Interviewer: What surface of the target does the binder cover?

Designer: A largely greasy patch formed by two helical stretches and neighboring strands, with charged residues alongside. The target is an HTH araC/xylS-type domain-containing protein from Pseudomonadota, possibly just one domain of it, and the binder is a nanobody. All structures and outcomes here are computed, and none is measured.

Interviewer: The target sequence is MIRFINCFRRRADVSPEEFRRHWSDPQFAALVERIVKATGAKRSTRNLSLQLPDINERLMQERGQEEPFDAVLEYWWDNARDLMAALGSPEGEKLLAEMRRLQESFVDFPRSRAFFTEAN

The starting nanobody, numbered sequentially and without an antibody scheme, is QVQLVESGGGLAQAGGSLRLSCAASGRILSSTIFAWFRQPPGKEREFVAAGDFGAGSTYYADSVKGRFTISRDNAKNTVYLQMNSLKPEDTAVYYCAAIEFLPPDGGMFRTYWGQGTQVTVSS

Backbone model:
């Protein structure tokens, strides 16, 4: 199982409530579903970070960690072969570019992270 | 900014062999993945093979595994598809692809395509 994990941090000019409104917008959810279909992803998950101010502060102080991410978006493929096939999807390429443009209004990309994982 | 030119297609007999070449030019990042896709008559384009040559990994569709081999000549920036034990169902237009991950203009990936080369396998 291969996952593409996107950890998002909200823009400084976007409140947590505004970020959550964007995250819950039907347009955003619909675009995710179109990406799943176009790339042959097995599934996707969208998770908001829990608002845990005291725990988060201790993690920052005790471990020297930065602020937690505001949300996580994942796409799943069964294996690397299926991921390679997804990268050959012109519709997938177009929709992922559209997703980037949609996210520009509420995501701070320099403070966000994206990476691939393999199931252990 | 990446140009791909396929060659080596043509007519083959069932059980025969062909070798496709894909000459790549332009600005090519070390993270670029090279792949072959094909479009059979009346069907959607499908994955054939891919190489992440930086990592030394190759991937194949089940229908071609054991018969086809993707390889790269780093000195010439040329990617090959060696097709052995050809079958009539291998008849398709074959496309070379270069997949640039995280292009500078902010997209997730960008795929550059060659023009395609016809492979026809007769029984």
């Amino acid at each position: 199982m291969i996952r593409f994990i996107n950890c998002f941090r909200r823009r400084a000019d976007v409140s947590p409530e505004e970020f959550r409104r964007h995250w819950s917008d039907p347009q955003f959810a619909a675009l995710v579903e179109r990406i799943v279909k176009a790339t042959g992803a097995k599934r996707s998950t969208r998770n908001l970070s829990l608002q845990l101010p005291d725990i988060n502060e201790r993690l920052m102080q005790e471990r020297g960690q930065e602020e937690p991410f505001d949300a996580v978006l994942e796409y799943w493929w069964d294996n690397a072969r299926d991921l390679m096939a997804a990268l050959g999807s012109p519709e997938g390429e177009k929709l992922l570019a559209e997703m980037r443009r949609l996210q520009e209004s509420f995501v701070d990309f320099p403070r966000s992270r994206a990476f691939f994982t393999e199931a252990n | 900014q990446v140009q791909l030119v396929e060659s080596g297609g043509g007519l083959a007999q069932a059980g025969g062999s062909l070798r496709l070449s894909c000459a790549a030019s332009g600005r090519i990042l070390s993270s670029t993945i090279f792949a072959w896709f094909r479009q059979p008559p009346g069907k959607e384009r499908e994955f054939v093979a891919a190489g992440d040559f930086g990592a030394g990994s190759t991937y194949y569709a089940d229908s071609v595994k054991g018969r086809f081999t993707i390889s790269r000549d780093n000195a010439k920036n040329t990617v090959y598809l060696q097709m052995n034990s050809l079958k009539p169902e291998d008849t398709a237009v074959y496309y070379c692809a270069a997949i640039e991950f995280l292009p500078p203009d902010g997209g997730m990936f960008r795929t550059y395509w060659g023009q395609g080369t016809q492979v026809t396998v007769s029984s």

How do they meet?

Designer: The binder's framework, CDR1 and CDR2 cover target residues from A80 to G88, while CDR3 reaches L87, E93, L96, F4 and F116. Each variant carries swaps in the binder and is compared with the incumbent, the best design so far.

Interviewer: Take T to D at position 111 in CDR3. The threonine hydrogen-bonds to the backbone of target L87, and its own backbone bonds to target E93. Is my colleague right to expect weaker binding?

Designer: Yes, far weaker in the prediction, with no reliable pose. Aspartate probably puts negative charge too near E93, and cannot donate a hydrogen bond as threonine's hydroxyl can.

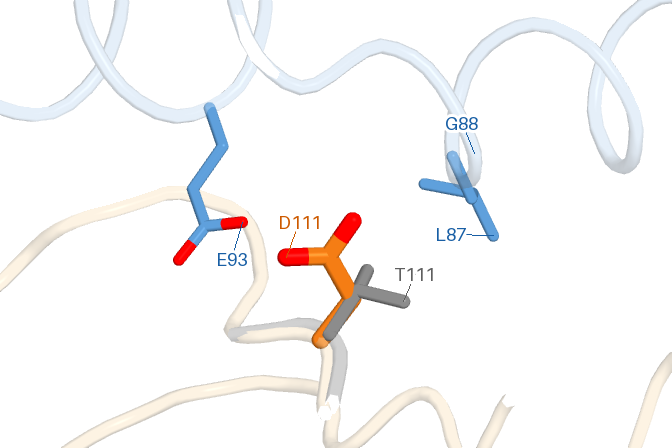
T to D at position 111, overlaid on the earlier pose near target L87, G88 and E93, with the old side chain gray, the new one orange and target residues blue. In every panel, a dashed line is a polar contact in that particular model; the text goes by what most predictions agree on, which may be fewer bonds.

Interviewer: R110 in CDR3 forms a salt bridge with target E93. Does R to M at position 110 compromise binding?

Designer: Yes, it is predicted to. Methionine only grazes E93. It is long but uncharged, so the lost charge pairing likely explains the drop.

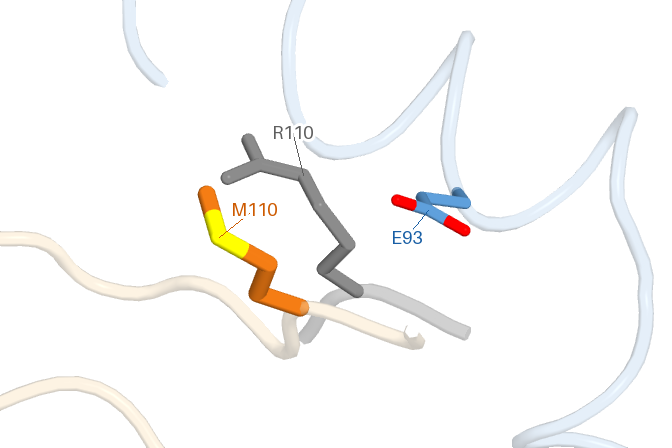
R to M at position 110, beside target E93.

Interviewer: Consider A to R at position 50 in CDR2, with I to M at position 99 in CDR3. The old residues rest on target M84 and L87, respectively. Which binds more tightly, variant or incumbent?

Designer: The incumbent, by a wide predicted margin. The variant finds no dependable placement. Arginine may crowd the helix around M84, but neither swap can be blamed separately.

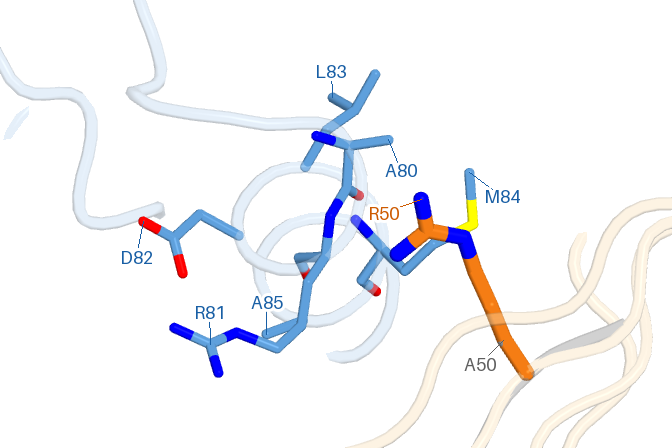
A to R at position 50, overlaid on the earlier pose beside target A80 through A85.

Interviewer: Now F to H at position 101, with T to N at position 111. In CDR3, F101 touches target F116, and T111 bonds to L87 and E93. Does binding get worse or better?

Designer: Much worse, the model suggests, and the pose is uncertain. Histidine is less greasy and asparagine reshapes a hydrogen-bonding residue, so either could contribute.

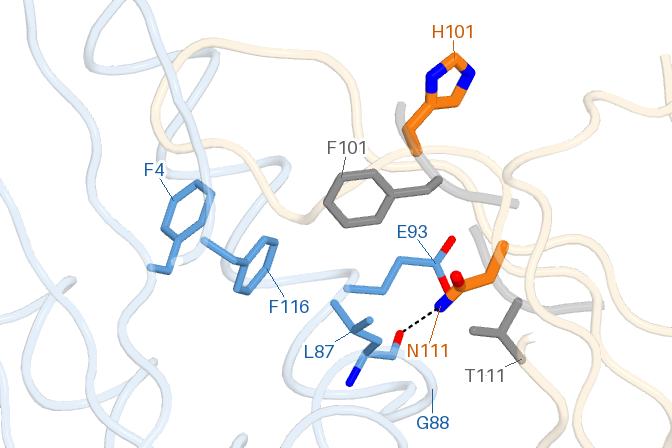
F to H at position 101 and T to N at position 111, with target F4, L87, E93 and F116.

Interviewer: F109 in CDR3 lies against target L87, E93 and L96. After F to V at position 109, does the binder hold on more or less avidly?

Designer: Far less avidly, as modelled, with no convincing pose. Valine is hydrophobic too, but presumably too short to fill the ring's space.

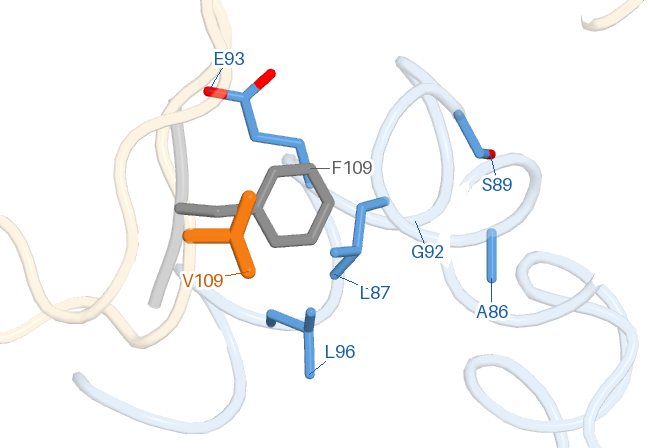
F to V at position 109, among target L87, E93 and L96.

Interviewer: What about I to W at position 99, with F to K at position 109? Both old residues touch target L87, and F109 also meets E93 and L96. Is the binder likely to be stickier?

Designer: No, it is predicted to be much less sticky, and its placement is unresolved. Tryptophan adds bulk while lysine brings charge toward the leucines, and the pairing hides each one's effect.

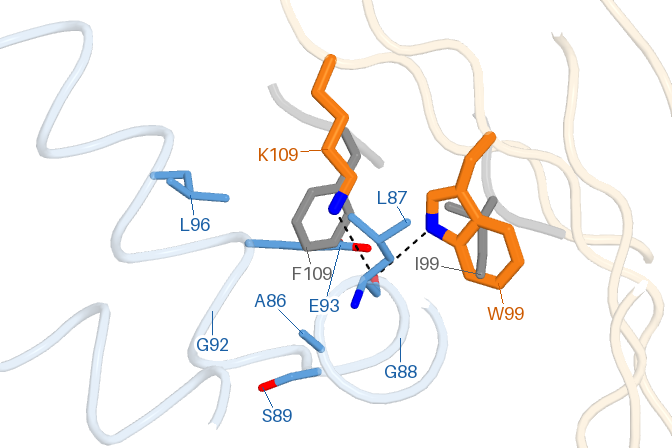
I to W at position 99 and F to K at position 109, near target L87, E93 and L96.

Interviewer: M108 in CDR3 contacts target F4 and L96. My colleague expects M to F at position 108 to weaken binding. Do you agree?

Designer: No, predicted binding is stronger, and this becomes the incumbent. F108 keeps both contacts and adds target F116. Meanwhile, binder F101 leaves F116 and binder F109 picks up target G92. A broad, rigid ring probably fits this aromatic patch better than a flexible chain.

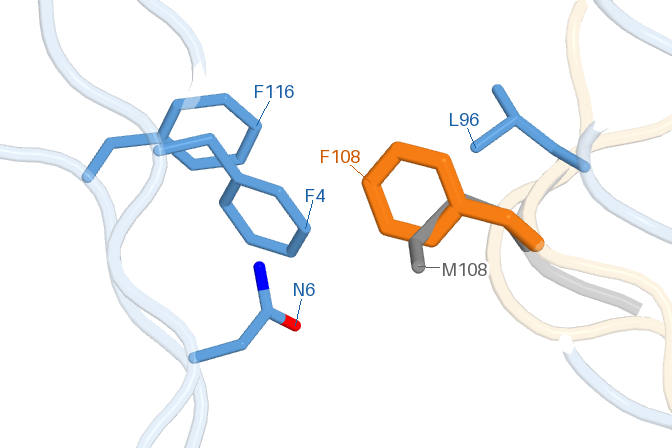
M to F at position 108, with target F4, L96 and F116.

Interviewer: F109 now touches target L87, G92, E93 and L96. Does F to Y at position 109 compromise binding?

Designer: Yes, according to the prediction. Tyrosine adds hydrogen bonds to the target backbone at A86, S89 and E93 and keeps the other packing, but loses G92. In this setting, the bonds may not repay the cost of taking a hydroxyl out of water.

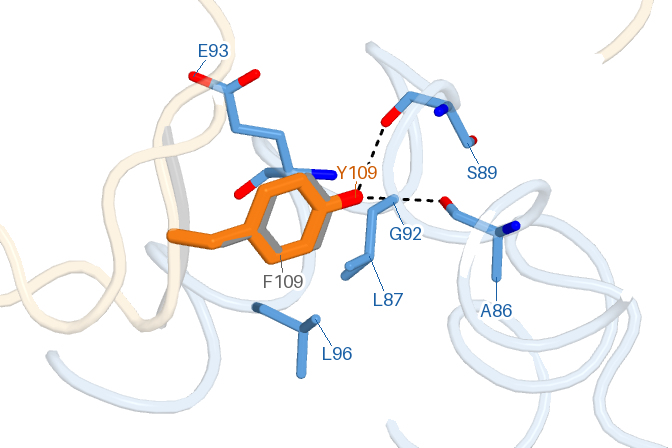
F to Y at position 109, with target A86, L87, S89, G92, E93 and L96.

Interviewer: Take T to N at position 111 alone, where threonine bonds to target L87 and E93. Which binds more tightly, variant or incumbent?

Designer: The incumbent is predicted to. Asparagine retains both bonds and gains another bond and packing with E93, although binder F109 slips off target G92. Threonine's compact, branched shape may support the loop better.

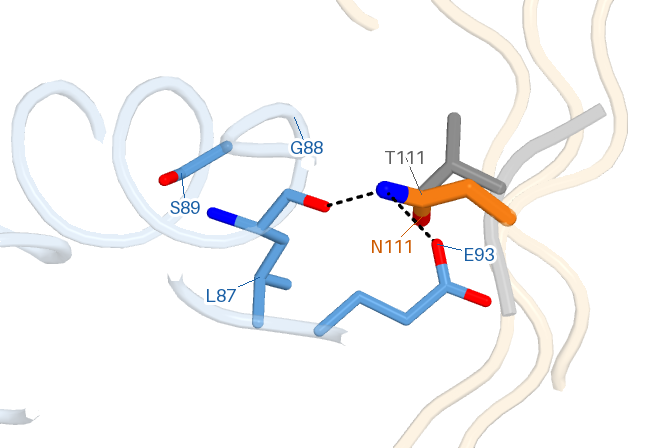
T to N at position 111, near target L87 and E93.

Interviewer: And F to K at position 109 alone, replacing the ring against target L87, G92, E93 and L96? Worse or better?

Designer: Far worse in the model, which cannot place the binder with confidence. Even with E93 nearby, a charged chain seems a poor substitute for a ring against leucines.

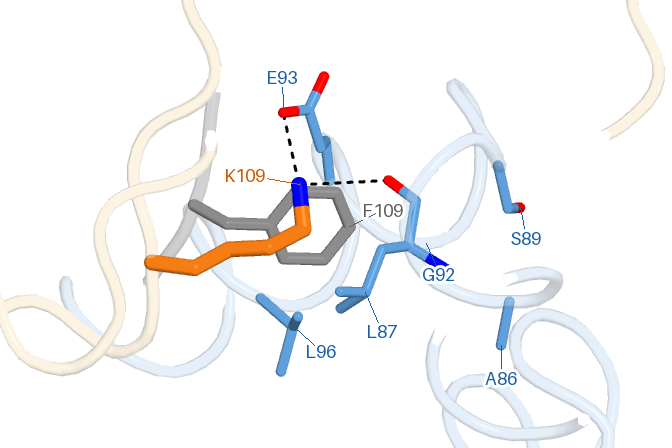
F to K at position 109, among target L87, G92, E93 and L96.

Interviewer: L102 in CDR3 has no consistent contact with the target. After L to F at position 102, is binding more or less avid?

Designer: More avid, as computed, so this is the new incumbent, with F108 retained. F102 reaches target F4 and F116. The larger ring apparently spans a gap that leucine leaves and joins the aromatic cluster.

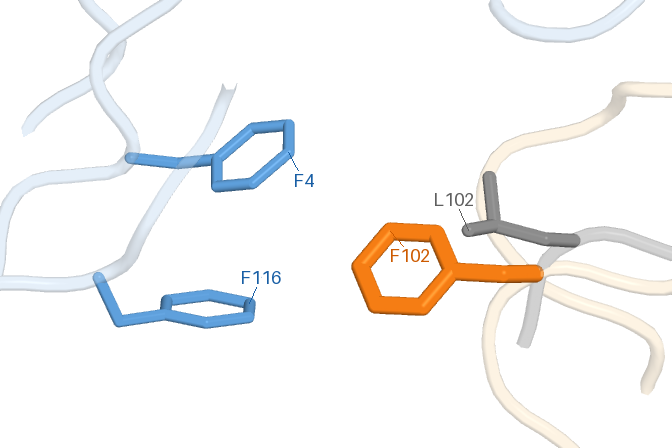
L to F at position 102, with target F4 and F116.

Interviewer: In this incumbent, T111 still bonds to target L87 and E93. Is T to N at position 111 likely to make it stickier?

Designer: No, less sticky by prediction. Both hydrogen bonds survive, so the contacts do not explain the loss.

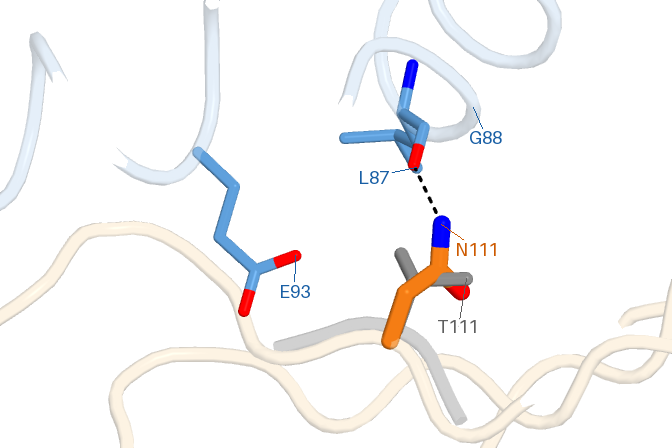
T to N at position 111, beside target L87, G88 and E93.

Interviewer: I99 rests against target L87. Is my colleague right that I to P at position 99 binds more poorly?

Designer: Yes, the predicted loss is large. Proline still touches L87, but binder R110 loses its salt bridge to target E93. Proline restricts the backbone and lacks an amide hydrogen, so it may distort CDR3 from its base.

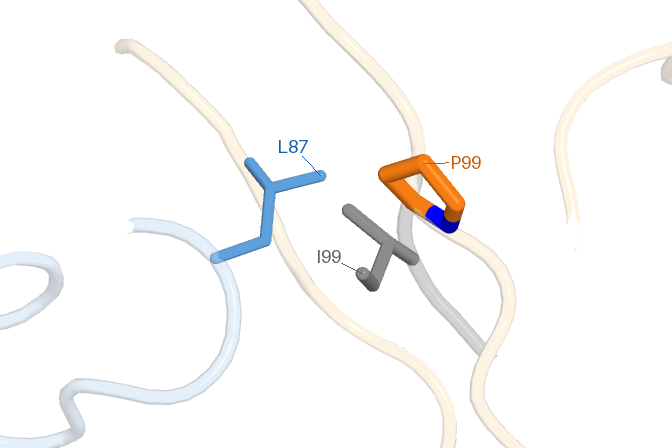
I to P at position 99, beside target L87.

Interviewer: Does F to Q at position 109 compromise binding, given the ring's contacts with target L87, G92, E93 and L96?

Designer: Yes, severely in the model, and no trustworthy pose emerges. Glutamine is neutral, so together with valine and lysine it suggests that losing the ring is the common problem.

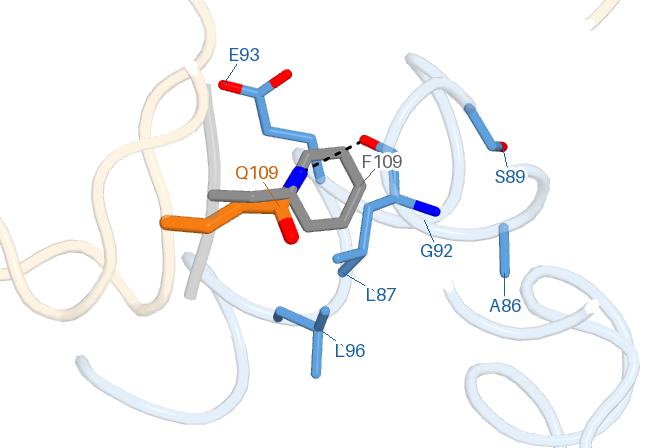
F to Q at position 109, among target L87, G92, E93 and L96.

Interviewer: Combine F to Y at position 109 with T to N at position 111. The old ring meets target L87, G92, E93 and L96, and the threonine bonds to L87 and E93. Which binds more tightly, variant or incumbent?

Designer: The incumbent, by a large computed margin. Y109 keeps the packing and bonds to the backbone of S89 and E93, N111 keeps threonine's bonds, and binder R110 adds packing on E93. These contacts do not account for the drop, though each swap alone is also unfavorable earlier.

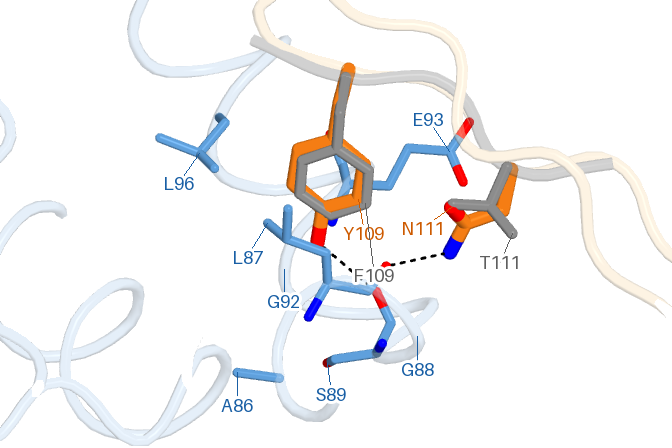
F to Y at position 109 and T to N at position 111, with target L87, S89, G92, E93 and L96.

Interviewer: Pair F to M at position 101 with F to Y at position 109. At this stage F101 touches target L87, and F109 touches L87, G92, E93 and L96. Does binding get worse or better?

Designer: Better, the prediction says, and both swaps are kept. M101 stays on L87. Y109 retains all four contacts and bonds to the backbone of A86, S89 and E93, while binder R110 adds packing on E93. Flexible methionine may let tyrosine settle, but F102 is also new since tyrosine's solo test, so neither swap earns the credit alone.

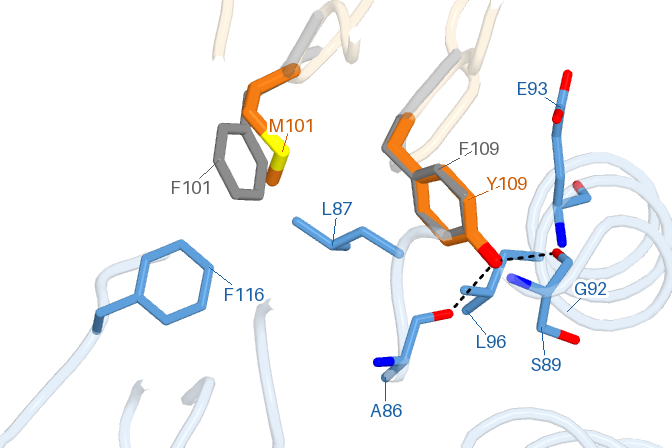
F to M at position 101 and F to Y at position 109, with target A86, L87, S89, G92, E93 and L96.

Interviewer: Which design is best overall?

Designer: That one, with M101, F102, F108 and Y109, all in CDR3. Its modelled interface is confident and its predicted binding far better than the starting design's. The sequence is QVQLVESGGGLAQAGGSLRLSCAASGRILSSTIFAWFRQPPGKEREFVAAGDFGAGSTYYADSVKGRFTISRDNAKNTVYLQMNSLKPEDTAVYYCAAIEMFPPDGGFYRTYWGQGTQVTVSS

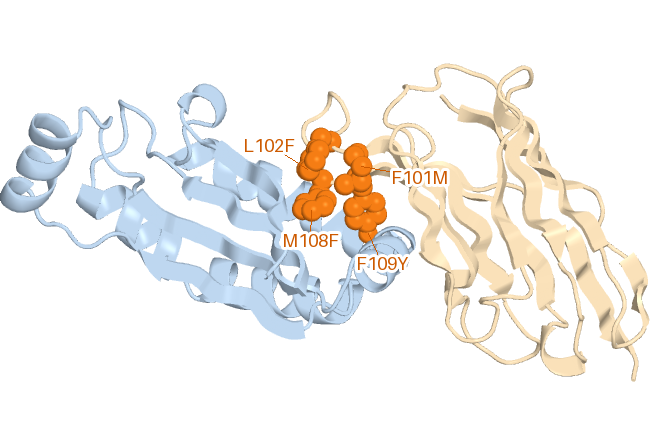
The whole final complex, with the target pale blue, the binder pale orange and side chains that differ from the start as orange spheres.

Interviewer: What does this target want from a binder?

Designer: The predictions favor aromatic rings at binder positions 102 and 108 against target F4 and F116, and another at 109 against L87, G92, E93 and L96. That ring can be phenylalanine, or tyrosine in the company of M101 and F102. They also favor a positive R110 paired with target E93, a small hydrogen-bonding T111, and I99 against L87.

Binder I33, F47, A50 and Y59 cover target M84, F37 and W113 meet G88, and D62 pairs with R81, though none of these is tested alone.

The predictions disfavor valine, lysine or glutamine at 109, aspartate or asparagine at 111, methionine at 110 and proline at 99. Extra hydrogen bonds do not guarantee a gain here, and the clearest predicted improvements come from fitting rings against the target's aromatic patch.